Client: The site includes a tryptophan near the end of the target chain, a large ring that can also form a hydrogen bond. The target is a bacterial anaerobic ribonucleoside-triphosphate reductase-activating protein, and the binder is a 71-residue minibinder.

Target: MRVRLHAIEPYSRANGPGLRTVVWFQGCTLRCPGCYNPGTHEPAGGYEADTEAVTAEILARADGIEGVSISGGEPFQQAEALLELLERLAGSPLSTLVFTGYTLAEIRALPLGPQVLSHVDALVAGPYDRTKQLGRGLLGSANQRLHLLTERHTQGDFHDVPGREVIVHRDGTVTISGIAPWGRE

Starting binder: SEPPALFLSPETIEAYPRDAPSLEEAQRRFAAFLREHGFSEENARFNAGFLLDPEAHADDPEVPRRLRRPR

The two are predicted to dock like this:
Amino acid sequence: MRVRLHAIEPYSRANGPGLRTVVWFQGCTLRCPGCYNPGTHEPAGGYEADTEAVTAEILARADGIEGVSISGGEPFQQAEALLELLERLAGSPLSTLVFTGYTLAEIRALPLGPQVLSHVDALVAGPYDRTKQLGRGLLGSANQRLHLLTERHTQGDFHDVPGREVIVHRDGTVTISGIAPWGRE
Amino acid sequence: SEPPALFLSPETIEAYPRDAPSLEEAQRRFAAFLREHGFSEENARFNAGFLLDPEAHADDPEVPRRLRRPR
Repeated sequence: MRVRLHAIEPYSRANGPGLRTVVWFQGCTLRCPGCYNPGTHEPAGGYEADTEAVTAEILARADGIEGVSISGGEPFQQAEALLELLERLAGSPLSTLVFTGYTLAEIRALPLGPQVLSHVDALVAGPYDRTKQLGRGLLGSANQRLHLLTERHTQGDFHDVPGREVIVHRDGTVTISGIAPWGRE
Repeated sequence: SEPPALFLSPETIEAYPRDAPSLEEAQRRFAAFLREHGFSEENARFNAGFLLDPEAHADDPEVPRRLRRPR
């Protein structure tokens, strides 16, 4: 299935517990004040990918990672592609973490929301609000909630997640990711 | 299952200009650190220049080719 993505980081420590692949979806209409991912808002931005090819790449590294984090723009605005991606990862040992601007209640009201949630171990839900910025951990602001939907993770698993990281790749390219502020960007 | 990349914290990077007598010396030390971790001289020099002084590289066309900020 086709999906518009902003980026994929094969290996990250700042986007959830352990070493994870991060998939950033492209497109978001929520327009949260002070959003830390403004480059992900344009629905025609990013690039087109195939959910089967993306999941094959993730599974090829499954022995070296703990899980997958799905963030970006708004993953639930491409709910069909999100569901297929998660279904293709089902049966693997990889944990699943989703970041969304919707609340859990709003997701449960979406046509595909309950099916997507059935494949999610942890959900960071709620709109980012800069006036309530936390500066640490996976919650960008105090109005966001961590929901543990399965027993795969505990609250403690999230305490030591770095808020920001700089990844220098073997080819010399650099990824700066995470939600904590850093003034050298 | 190879080591995927070099993972650095903001604190590690910020220590270079804090601990060096000048920005130029901080950049030389950081580039040497990157070379010790297997990066080419060209990539080590570019990344040490950019990461320690991003404002000086604001108009460098190589930056958008090398840098991703998905946040």

Consultant: All structures and binding outcomes here are computed, not measured. That tryptophan is target W182, and it meets the binder's first helix. Nearby, the target's chain folds back on itself in a hairpin. The binder's short strand pairs with one side, at V166 and V168, and its tail with the other, at V174 and I176.

Client: What does F7I do in the binder's strand?

Consultant: Predicted affinity increases, making this variant the current lead. The phenylalanine rests against target Y11, R13, L19 and I167. Isoleucine keeps Y11 and I167, trades the others for E165, and binder A5 now touches target H169. Its compact, branched side chain suits a strand and may fit more closely along the hairpin.

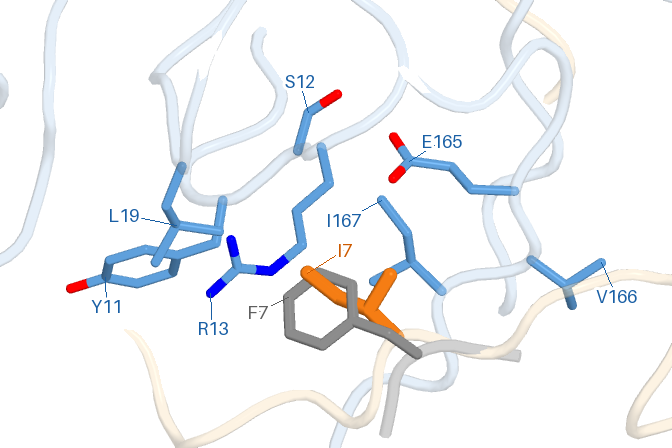
F7I beside target Y11, R13, L19, E165 and I167, with the old side chain gray, the new one orange and the target blue. Only one of the repeated predictions is pictured each time, with dashes for its possible hydrogen bonds; the text goes by what most predictions agree on, which may be fewer bonds.

Client: And I7N with E14L?

Consultant: Predicted binding is sharply reduced. The complex is too uncertain to read new contacts from, but asparagine puts a polar group where I7 meets target Y11 and I167, and leucine cannot make E14's hydrogen bond to target W182. Either replacement could be responsible.

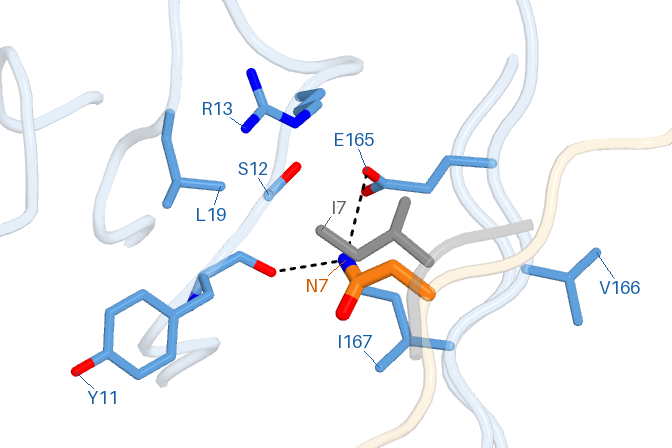
I7N near target Y11, E165 and I167.

Client: What about E2W and L52F?

Consultant: That variant ranks far worse. Neither position, in the opening loop or the third helix, touches the target consistently before or after. Binder N47 loses its hydrogen bond to the target's G172 backbone, while binder R66 and R69 gain contacts with target T173 and I176. The bulky rings may shift the binder, but the contacts don't explain so large a drop.

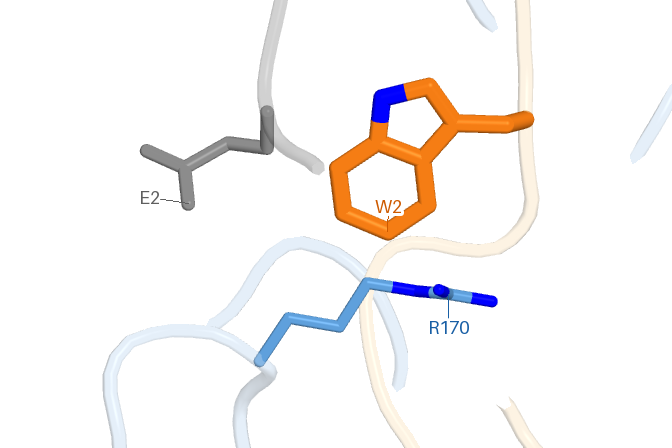
E2W near target R170, with the old binder laid onto the new pose.

Client: How do L8S and P17D fare?

Consultant: Predicted affinity falls steeply, and no reliable arrangement emerges. In the current lead, L8 pairs through its backbone with target V166, while P17, in the first helix, has no consistent target contact. Serine could make the same backbone bond, so leucine's hydrophobic bulk may be what steadies the strand, although P17D could also disturb the fold.

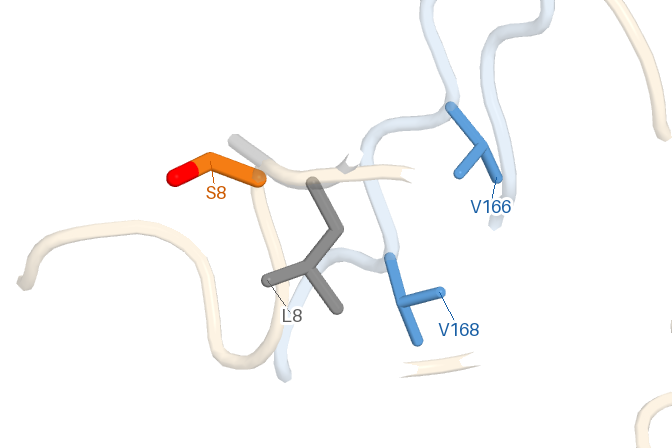
L8S beside target V166 and V168.

Client: What happens with R68K in the tail?

Consultant: Predicted binding is unchanged, so the current lead stays. Both residues bond backbone to backbone with target V174 and I176, which doesn't require arginine's side chain. A salt bridge appears between binder E2 and target R170, without evident benefit.

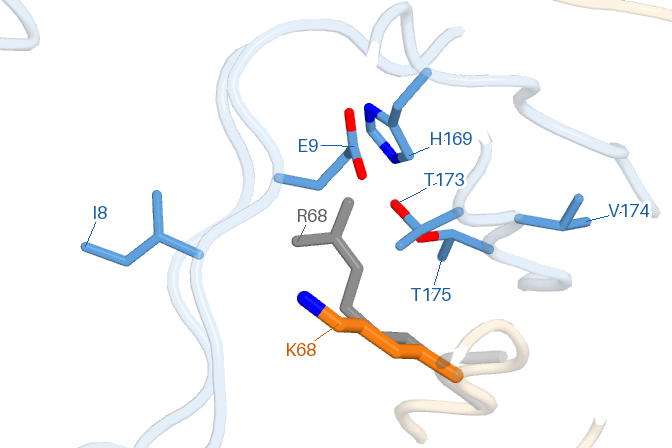
R68K near target T173, V174 and T175.

Client: And I13P in the first helix?

Consultant: It is predicted to bind much worse, with no dependable placement on the target. I13 lies against target V166 and W182, bridging the hairpin and the tryptophan. Proline has less hydrophobic reach and lacks the backbone NH that a helix uses, so it probably harms both the contact and the helix presenting it.

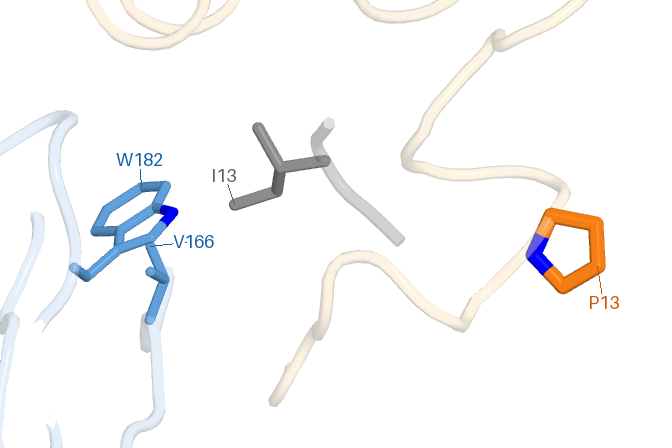
I13P near target V166 and W182, with the variant laid onto the earlier design's pose.

Client: What does R69V do?

Consultant: It ranks about the same and is not kept. In this comparison the tail arginine only grazes target H6 and I176, while valine sits against E185. Neither a long side chain nor a positive charge seems necessary here.

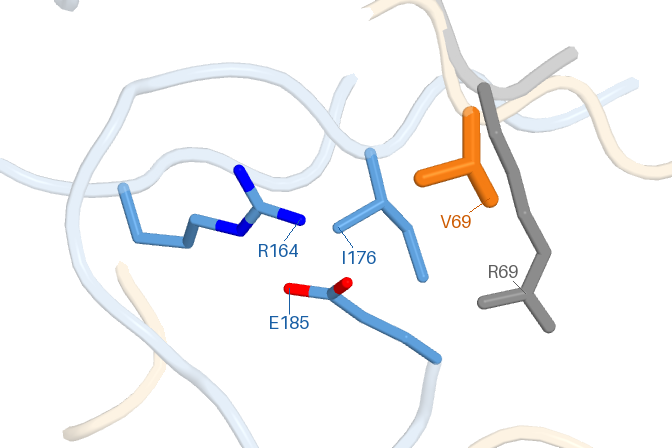
R69V near target R164, I176 and E185.

Client: How about P3S with L51A?

Consultant: Predicted affinity decreases greatly, and the binder's position becomes unclear. P3, in the opening loop, touches target R170, and L51, in the third helix, covers target V166. Alanine would leave that valine less well covered, and serine could loosen the loop, but this variant cannot separate those effects.

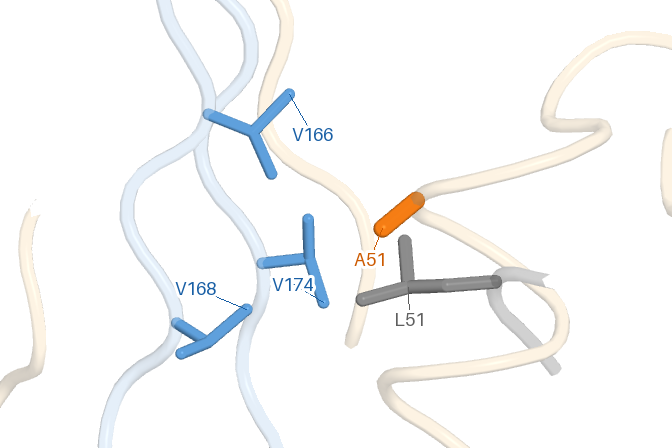
L51A near target V166, V168 and V174.

Client: What comes of P3R, I7V, L8N and L51R together?

Consultant: The variant ranks far worse and gives no trustworthy complex. Arginines replace P3, beside the positively charged target R170, and L51, against the nonpolar target V166. In the strand, valine shortens the side chain that meets target Y11 and I167, and asparagine makes position 8 polar. Charge repulsion and lost hydrophobic contact are both plausible causes.

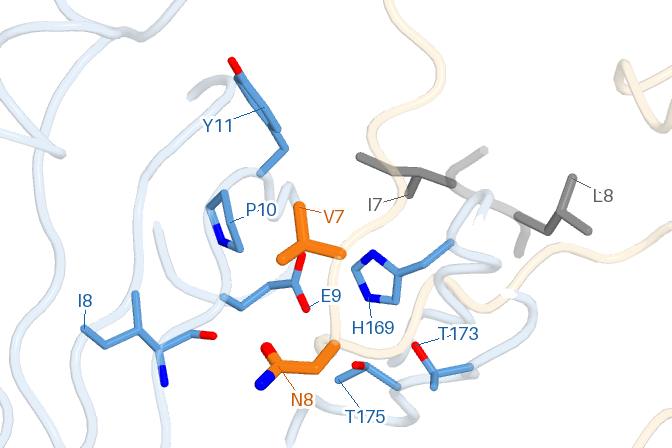
I7V and L8N, with target Y11, H169, T173 and T175 drawn and the variant laid onto the earlier design's pose.

Client: And L8K, P10Q, R66M and R71K?

Consultant: Predicted binding is greatly reduced, leaving the new contacts unknown. In the current lead, L8 and R66 make backbone bonds to target V166 and V174, and P10 rests on target R164 and W182. The terminal R71 merely brushes residues such as target Y36 and N37. Charging the strand or removing the proline ring beside the tryptophan seems more disruptive than R71K, but none is isolated.

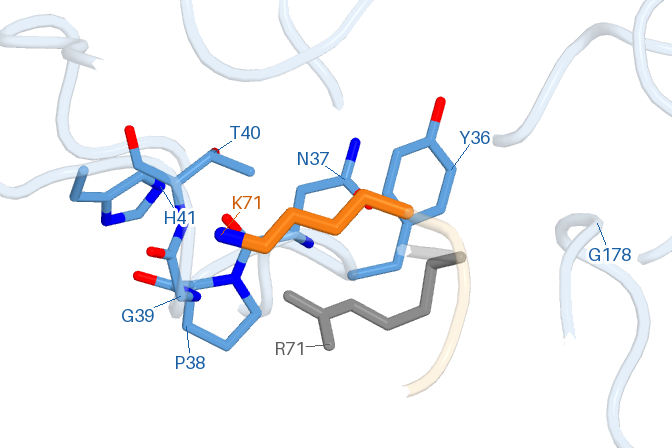
R71K near target Y36, N37 and G178, with the variant laid onto the earlier design's pose.

Client: What about P3L with E55A?

Consultant: Predicted affinity rises, and both replacements join F7I in the current lead. Position 3 moves from target R170 to Y11 and L19, whose aromatic and aliphatic surfaces suit leucine. That contact is the likelier explanation, since loop position 55 makes no consistent target contact with either residue, but an indirect contribution from E55A remains possible.

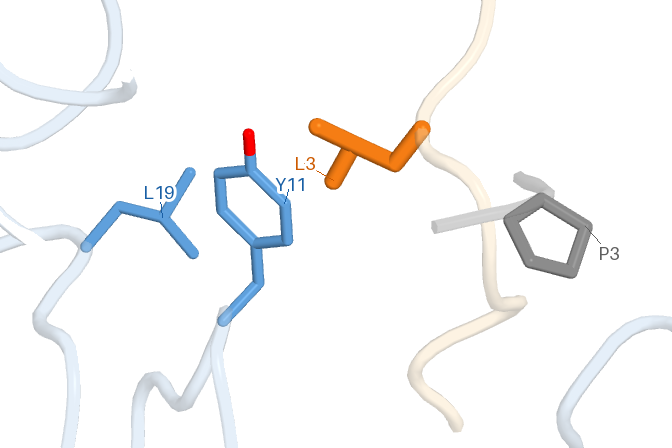
P3L beside target Y11 and L19, with the old binder laid onto the new pose.

Client: How does R68S compare?

Consultant: Predicted affinity holds level, and the current lead keeps its arginine. Serine preserves the backbone bonds to target V174 and I176. Together with the lysine result, this suggests that position 68 contributes mainly through its backbone.

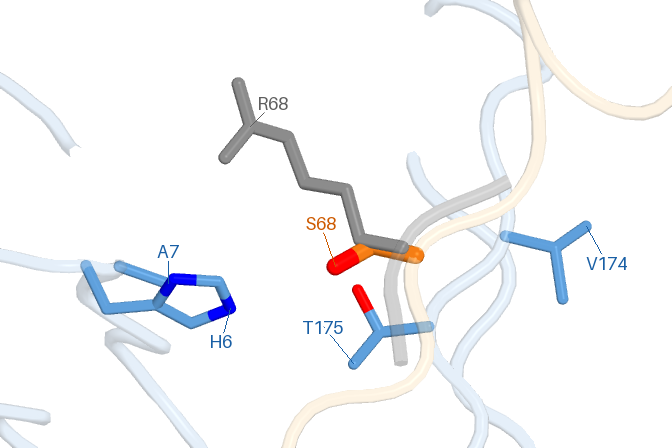
R68S near target H6, A7, V174 and T175.

Client: And L8D with L52M?

Consultant: This variant is predicted to bind far worse, and its docking is unresolved. L8 pairs with target V166, and in the current lead L52 makes a backbone hydrogen bond to target R184. Aspartate is charged and poorly suited to strands, so it could disrupt the pairing. Methionine looks milder, yet the variant containing L52F also ranks far worse, so it cannot be dismissed.

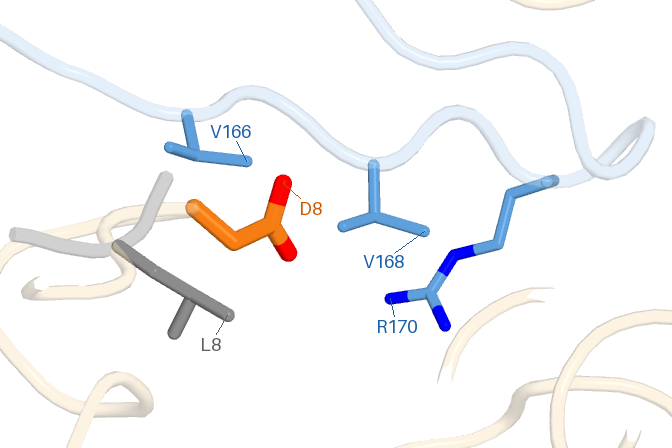
L8D near target V166, V168 and R170, with the variant laid onto the earlier design's pose.

Client: What do L3A, L6F, N47M and L67F do?

Consultant: Predicted affinity falls a long way, with no credible interface to inspect. Alanine shortens the side chain reaching target Y11 and L19. Methionine removes the amide with which N47, in the third helix, bonds to the target's G172 backbone. The phenylalanines add bulk where L6 pairs with target V168 and L67 lies on V174 and I176, possibly crowding the hairpin. Any of these could contribute.

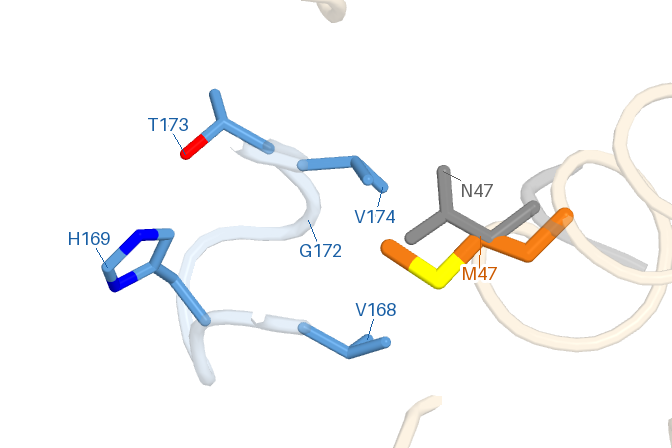
N47M near target G172, T173 and V174.

Client: What about S1Q, F39Y, P64A and R69K?

Consultant: Predicted binding is improved, and all four enter the current lead. In the loop before the third helix, Y39 keeps phenylalanine's contacts with target V168, H169 and R170 and adds a hydrogen bond to the V168 backbone, presumably through its hydroxyl. K69 lies against target I176, whereas in this comparison R69 touches E185 and bonds to its backbone. Binder F50 gains contact with target V174, and positions 1 and 64 still have no consistent contact. The tyrosine offers an attractive explanation, but no variant tests it alone.

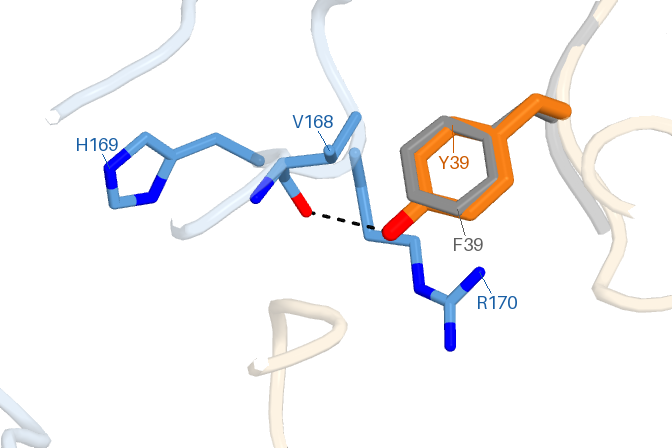
F39Y beside target V168, H169 and R170.

Client: And L51E?

Consultant: Predicted affinity decreases sharply, and the binder has no convincing placement. Glutamate brings a charge to where leucine covers target V166, and burying it against valine is probably costly. This single replacement supports a need for a sizable hydrophobic residue, consistent with the variants containing L51A and L51R.

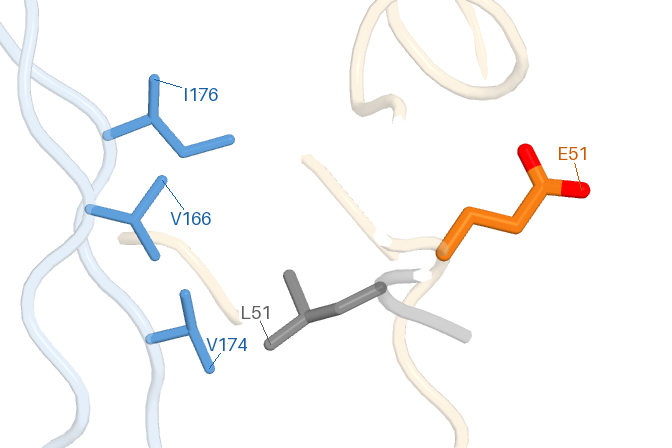
L51E near target V166, V174 and I176.

Client: Which design ranks best overall?

Consultant: The one carrying S1Q, P3L, F7I, F39Y, E55A, P64A and R69K. It is predicted to bind far better than the starting binder, and its modelled interface is confident.

Final binder: QELPALILSPETIEAYPRDAPSLEEAQRRFAAFLREHGYSEENARFNAGFLLDPAAHADDPEVARRLRKPR

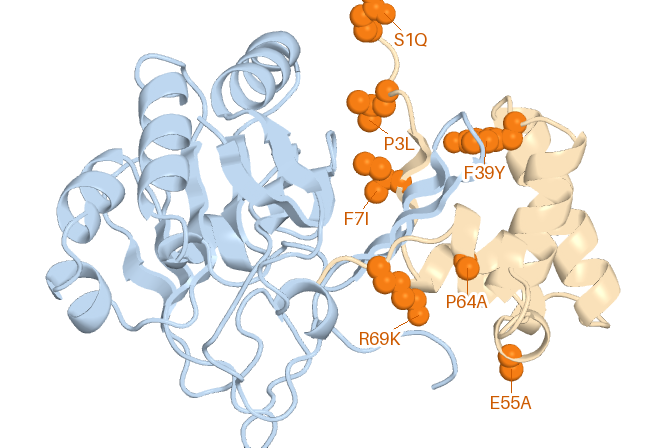
The whole final complex, with the target pale blue, the binder pale orange and side chains that differ from the start as orange spheres.

Client: So what does this target want from a binder?

Consultant: The predictions favor backbone pairing along both sides of its hairpin, with binder L6 and L8 against target V168 and V166, and binder R66 and R68 against V174 and I176. Hydrophobic side chains surround that pairing. Isoleucine at binder position 7 suits target Y11 and I167, L51 and I13 cover V166, P10 and I13 meet W182, and L67 lies on V174 and I176. Leucine at position 3 appears to suit target Y11 and L19.

The favored design also supplies hydrogen bonds, from binder Y39, N43 and N47 to the target backbone at V168, D171 and G172, and from binder E14 to W182. Binder positions 68 and 69 tolerate quite different side chains. The predictions argue most directly against proline at 13 and a negative charge at 51. Polar or charged residues at 8 also look unfavorable, although each comes with other replacements.